Mutations of a helical minibinder against a bacterial arsenate reductase

The starting design is a 76-residue minibinder that rests its N-terminal loop and two helices against a loop-rich surface of a bacterial arsenate reductase (glutaredoxin). All structures and binding effects described here are computed, not measured.

Target sequence: MSERIYHVLFLCTGNSARSILAESILNQLGHGRFVAHSAGSHPKGEVHPLALELLERNHLPTAGLRSKSWDEFAAPGAPALDFVFTVCDNAAGEVCPVWPGQPMTAHWGLEDPAEAEGDEAARKAMSAALRLLSHRIGLFLSLPLAKLDRLSLQSQLQGIGREAG

Starting binder sequence: QREWTPEELIAKMQEQIAKFYEMLERQLKKIEKLVKSGASKSKVLKSVEFTRKSIGNFRRFQEIALEMLKKLIEKQ

Structure prediction before any mutation:
Amino acid sequence: MSERIYHVLFLCTGNSARSILAESILNQLGHGRFVAHSAGSHPKGEVHPLALELLERNHLPTAGLRSKSWDEFAAPGAPALDFVFTVCDNAAGEVCPVWPGQPMTAHWGLEDPAEAEGDEAARKAMSAALRLLSHRIGLFLSLPLAKLDRLSLQSQLQGIGREAG
Amino acid sequence: QREWTPEELIAKMQEQIAKFYEMLERQLKKIEKLVKSGASKSKVLKSVEFTRKSIGNFRRFQEIALEMLKKLIEKQ
Repeated sequence: MSERIYHVLFLCTGNSARSILAESILNQLGHGRFVAHSAGSHPKGEVHPLALELLERNHLPTAGLRSKSWDEFAAPGAPALDFVFTVCDNAAGEVCPVWPGQPMTAHWGLEDPAEAEGDEAARKAMSAALRLLSHRIGLFLSLPLAKLDRLSLQSQLQGIGREAG
Repeated sequence: QREWTPEELIAKMQEQIAKFYEMLERQLKKIEKLVKSGASKSKVLKSVEFTRKSIGNFRRFQEIALEMLKKLIEKQ
């Protein structure tokens, strides 16, 4: 008997930094139990170079990362999702597709590391984003997902989004 | 995760219609504020295009949801 595999989608408007970092973190930390994805409502079309650099330096997976439209996860044949997390405030205010699988949703917004001015400030902001997302994903992975009822789980997921790390 | 029933899907689509009008109102108010504040033509037009994309997204998602509904009914 194989254990259940959870599908998780991280959303941000551009899908170039924050949601990319989250996808990479969960695919590593959730090994064997989770498949993470990311997408954007207005994808920039490329992954931010500093995000890729940071992931590689931290030995986090980068294969297959790409900036892509959330249409891919609403289309026929898309995987049924268990969870959808918005990681930027703009995405939280948008109307998402009706997702296959009736996933739970929660808002885990954080500041845009790409808005930092200057190479050093941008690297520092990317590192801060990686740390905050790693913390929140760690909290998520500690939840007894199979044991919590839907309302309690929803409350816990929303609480994680308020964690500052 | 769980499969949608037709009744759940219809209710979800109705909820999304209500949320879409709220979002559109917010986006139009943002454009109004930019115009009244004298923001650059480029900035205002960027906001208009963002709203146009949001409308397009919503239309496409309702069409996809209707196709999903059709398939759920065909399985009965």

The binder's loop lies along target residues A80, D82, G101 and Q102. Helix 1 follows the target loop from G93 to V98, while helix 2 reaches from the target's H42 to its W70, D71 and A74. Each step is compared with the reference, the best design up to that point.

Following Q1->N and M23->Q, predicted binding is enhanced. N1 gives up a hydrogen bond to the backbone of target A80, but bonds to the D82 side chain and touches G101. Q23 lies against target E94 as methionine does, and its amide adds a hydrogen bond to the V95 backbone. Binder K12 and A65 lose contact with target V98. Either mutation could be responsible, and both enter the reference.

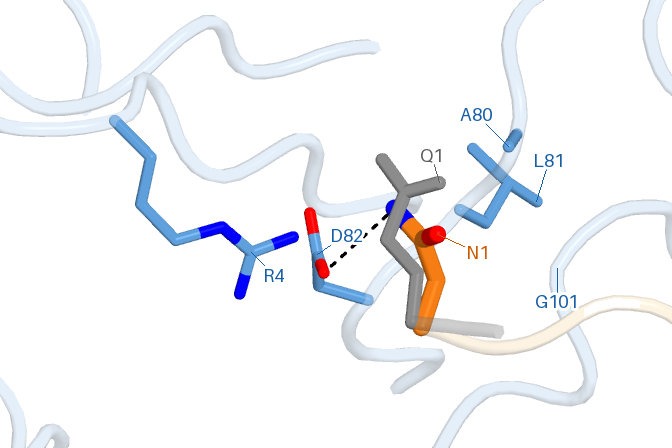
Q1->N near target A80, D82 and G101, with the old side chain gray, the new one orange and target residues blue. These views use one predicted model apiece and draw its polar contacts as dashes; only those that persist from model to model count as bonds in the text.

The next step tests L9->F and A65->L, and the computed verdict is a large loss. F9 meets target P100 in place of V98, and the faint contact of position 65 moves likewise. The binder shifts, and its N1 loses contacts with target A80 and D82. Larger side chains may not fit around V98, and neither is kept.

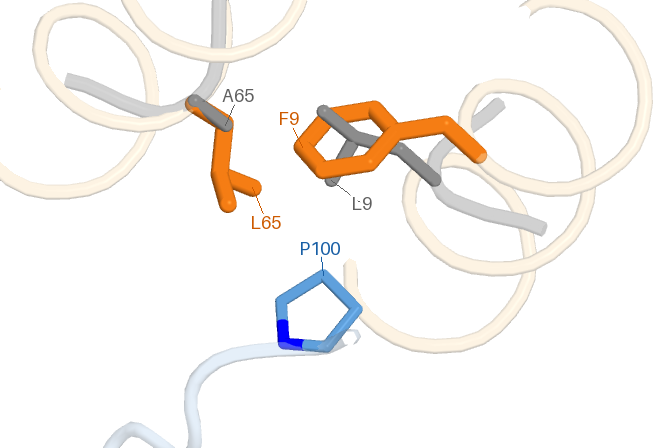
L9->F and A65->L near target P100, with the old binder laid onto the new pose.

Were the binder to take on Q16->I and F50->Y, the expected result would be much weaker binding. In the reference, Q16 touches target V95 and bonds to the C96 backbone, while F50 rests on target T13 and H42. The variant cannot be placed reliably, so there are no new contacts to explain the loss. The reference stands.

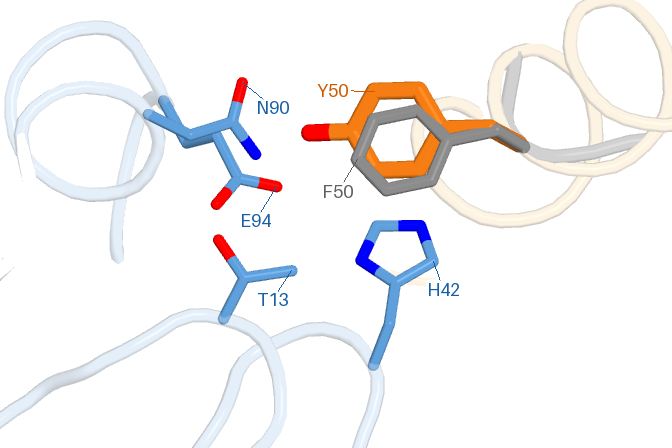
F50->Y near target T13, H42, N90 and E94, with the variant laid onto the earlier pose.

After W4->L and F61->H, modelled binding is essentially unaltered. L4 still touches target Q102, but loses tryptophan's contact with V98 and its bond to the W99 backbone, and binder N1 and R2 lose backbone bonds too. H61 stays against target W70 and P97, exchanging contact with C96 for a hydrogen bond to D71. Gains and losses may cancel, and the pair is set aside.

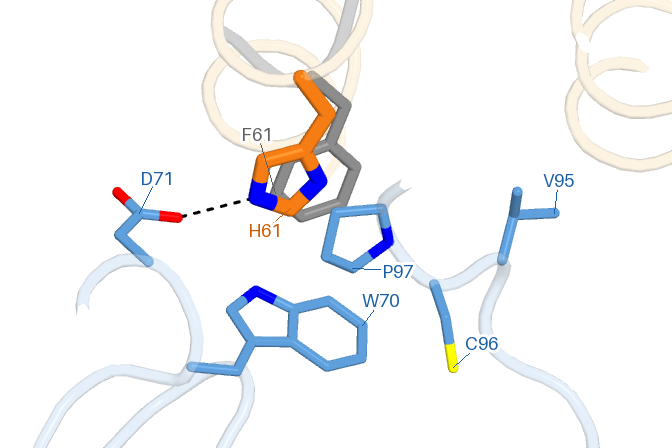
F61->H among target W70, D71, C96 and P97.

For F61->H paired with I64->W, the predicted verdict is a gain. H61 again bonds to target D71. Where I64 reaches only target A74, the broad indole of W64 covers D71, A74, A75 and P76. A polar ring beside a wide nonpolar side chain plausibly suits this partly acidic, partly hydrophobic patch. Both mutations are carried forward.

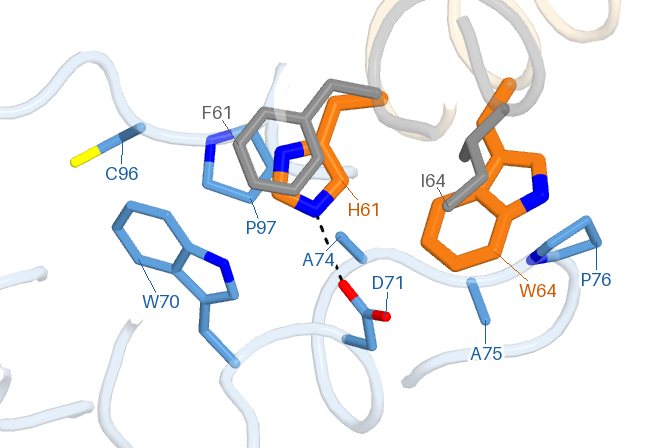
F61->H and I64->W beside target W70, D71, A74, A75 and P76.

With I17->V and K19->R, the binder would be expected to bind about as before. Neither residue at position 17 makes lasting contact with the target. R19 settles against target V95, which lysine only grazes, to no evident benefit. Neither mutation is retained.

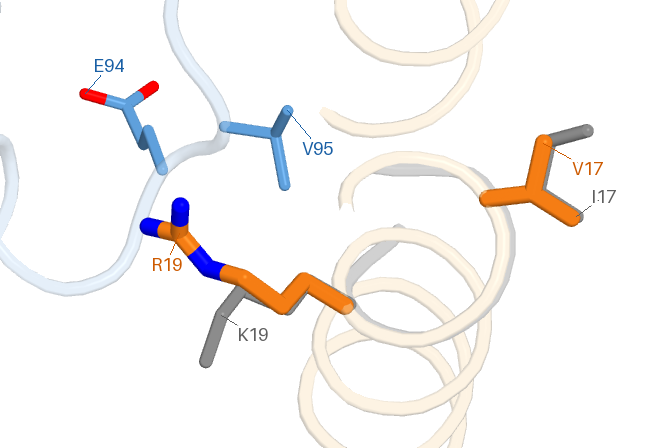
K19->R and I17->V, shown with target E94 and V95.

Following F58->M and W64->L, predicted binding changes little. M58 largely withdraws from target V95, as does binder F20. L64 keeps target D71 and A74 but not A75 and P76, and binder H61 moves its hydrogen bond from target D71 to W70. The indole's full reach thus seems dispensable in this combination, although the reference keeps F58 and W64.

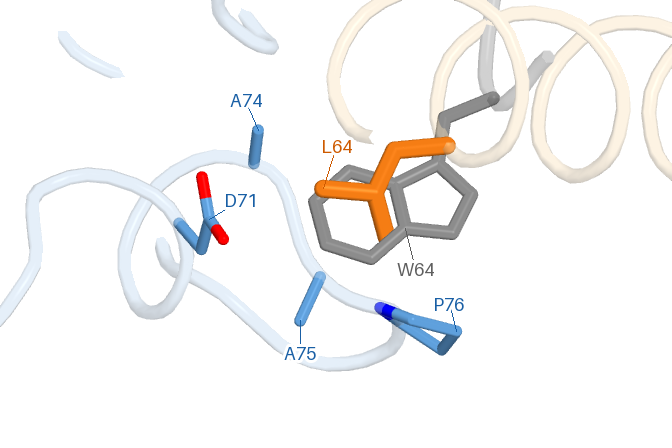
W64->L beside target D71, A74, A75 and P76.

Taken alone, K19->R receives a neutral computed verdict. Arginine again makes fuller contact with target V95 than lysine does, which suggests that extra contact here is worth little. The reference retains K19.

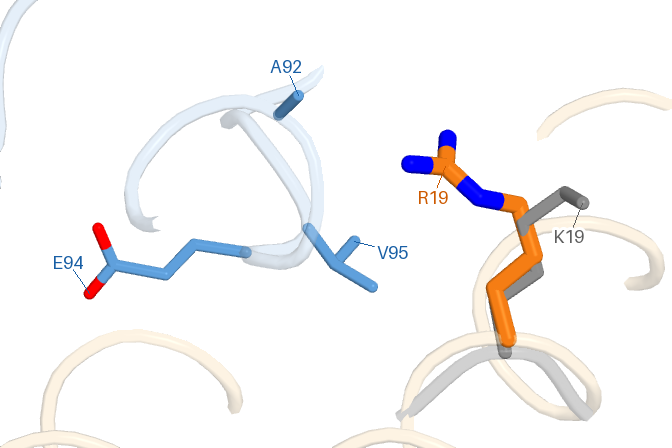
K19->R near target A92, E94 and V95.

Were the binder to adopt E3->Y and R60->M, the predicted result would be weaker binding. Y3 reaches target A80, whereas glutamate only brushes Q102, but binder N1 loses its side-chain bond to target D82 and its contact with G101. Uncharged M60 cannot keep arginine's salt bridge to target D71. The lost charge pair is a plausible cause, though the altered loop may contribute. Both mutations are dropped.

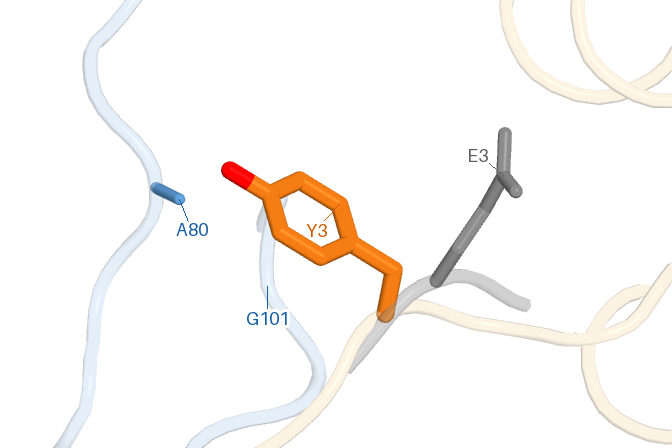
E3->Y near target A80 and G101.

After R2->L and E63->G, computed binding stays about level. Leucine removes a positive charge close to target R150 while preserving the backbone bond to G101 and contact with Q102. Binder position 63 has no steady target contact before or after. Position 2 appears to depend little on its charge, and the reference is unchanged.

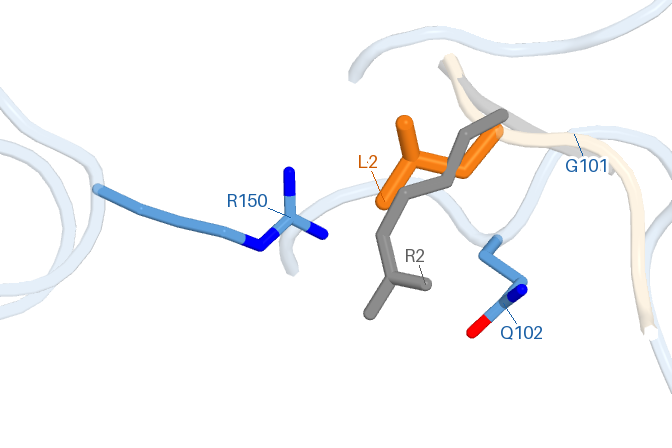
R2->L beside target G101, Q102 and R150.

The step combining E3->R and Q16->I is predicted to be neutral. R3 forms a backbone hydrogen bond to target Q102, which glutamate scarcely reaches. I16 cannot keep glutamine's bond to target C96, but lies against both V95 and V98. Neither mutation is kept. This tolerance of isoleucine casts suspicion on F50->Y in the earlier large loss, although the reference and accompanying mutation differ.

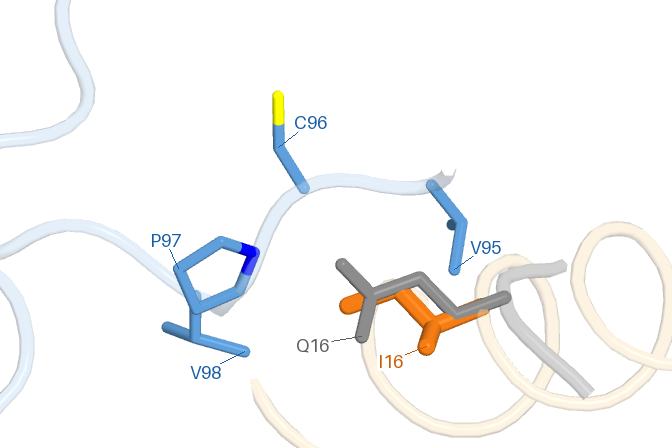
Q16->I along target V95, C96, P97 and V98.

Were the binder to take on Y21->P, the modelled result would be improved binding. Neither residue makes steady contact with the target, and the one new contact is between binder M68 and target V98. Proline usually bends or destabilizes a helix and might reposition helix 1, but the contacts do not clearly explain the gain. P21 joins the reference.

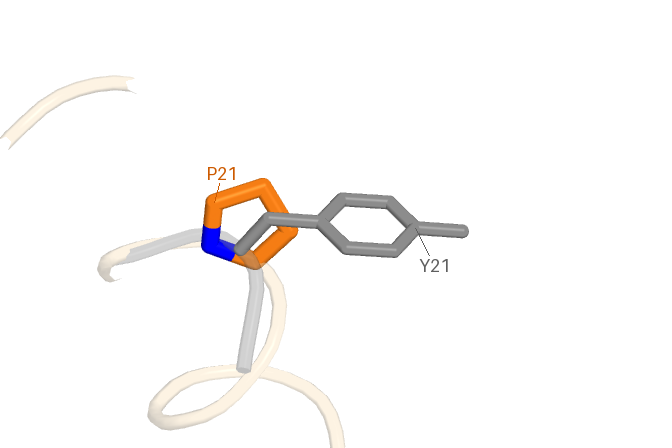
Y21->P, with no target residue close enough to be drawn.

Following A65->L alone, predicted binding is reduced. Leucine touches target V98 as alanine does, but binder L9 and M68 lose their contacts with that valine, even as K12 gains one. The larger side chain probably crowds its neighbors away, a reading consistent with the earlier loss alongside L9->F. A65 stays.

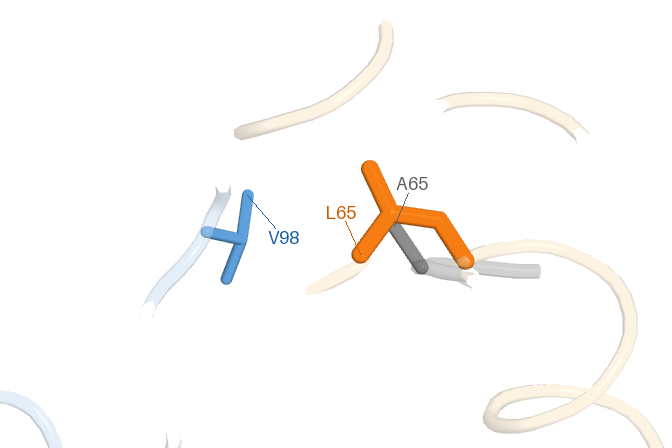
A65->L beside target V98.

For N1->Q with K53->V, the computed verdict is neutral. Q1 keeps both hydrogen bonds to target D82 and regains the bond to the A80 backbone, while V53 rests on target H42 as lysine does. Since either amide appears to serve at position 1, M23->Q may account for the first gain, though it is never tested alone. The reference is retained.

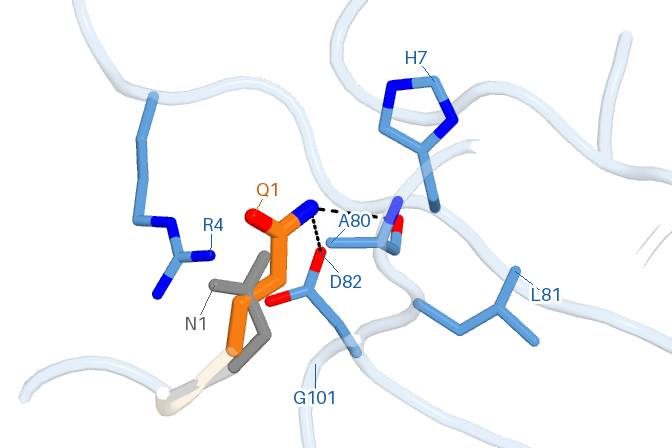
N1->Q near target A80, L81, D82 and G101.

With F50->S and W64->F, the binder would be expected to bind less well. S50 keeps the backbone bond to target H42 but loses the ring's packing against T13 and H42. F64 holds target A74, A75 and P76, exchanging D71 for P100. Because leucine is tolerated at position 64 in another pairing, the missing F50 ring is the likelier cause, though it is not isolated. Neither mutation is adopted.

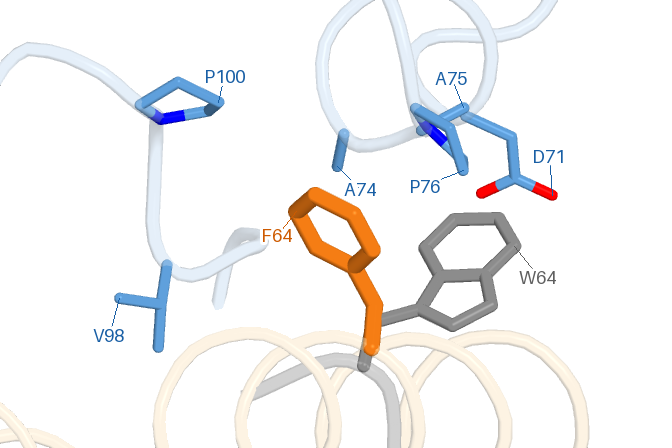
W64->F near target D71, A74, A75, P76 and P100.

The best design overall carries Q1->N, Y21->P, M23->Q, F61->H and I64->W. It is predicted to bind far better than the starting design, and its interface is modelled with confidence.

Final binder sequence: NREWTPEELIAKMQEQIAKFPEQLERQLKKIEKLVKSGASKSKVLKSVEFTRKSIGNFRRHQEWALEMLKKLIEKQ

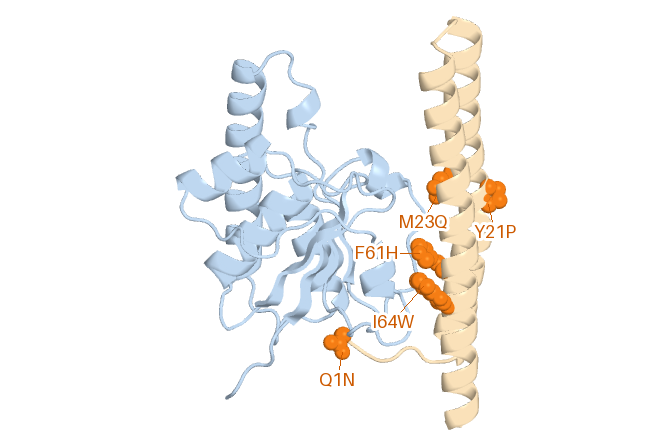
The whole final complex, with the target pale blue, the binder pale orange and the side chains that differ from the start as orange spheres.

Against this target, the predictions favor a binder that covers exposed nonpolar side chains and hydrogen-bonds to the loop backbone beside them. Binder W4, L9, M68 and a small A65 surround target V98, while F20 and F58 cover V95. Polar side chains at binder positions 16, 23 and 26 bond to the backbone of target C96, V95 and G93, respectively, although isoleucine can serve at 16. The binder's loop is suited by an amide at position 1 facing target D82, and by a backbone that pairs with G101.

On helix 2, the predictions favor phenylalanine at 50 against target T13 and H42, arginine at 60 and histidine at 61 around target D71, and a sizeable hydrophobic residue at 64 over target A74. The proline at 21 is also favored, but offers no general rule. The clearest thing to avoid is added bulk at 65. With less certainty, because the mutations come in pairs, the predictions also discourage enlarging L9, replacing F50 with serine or tyrosine, and removing the positive charge at 60.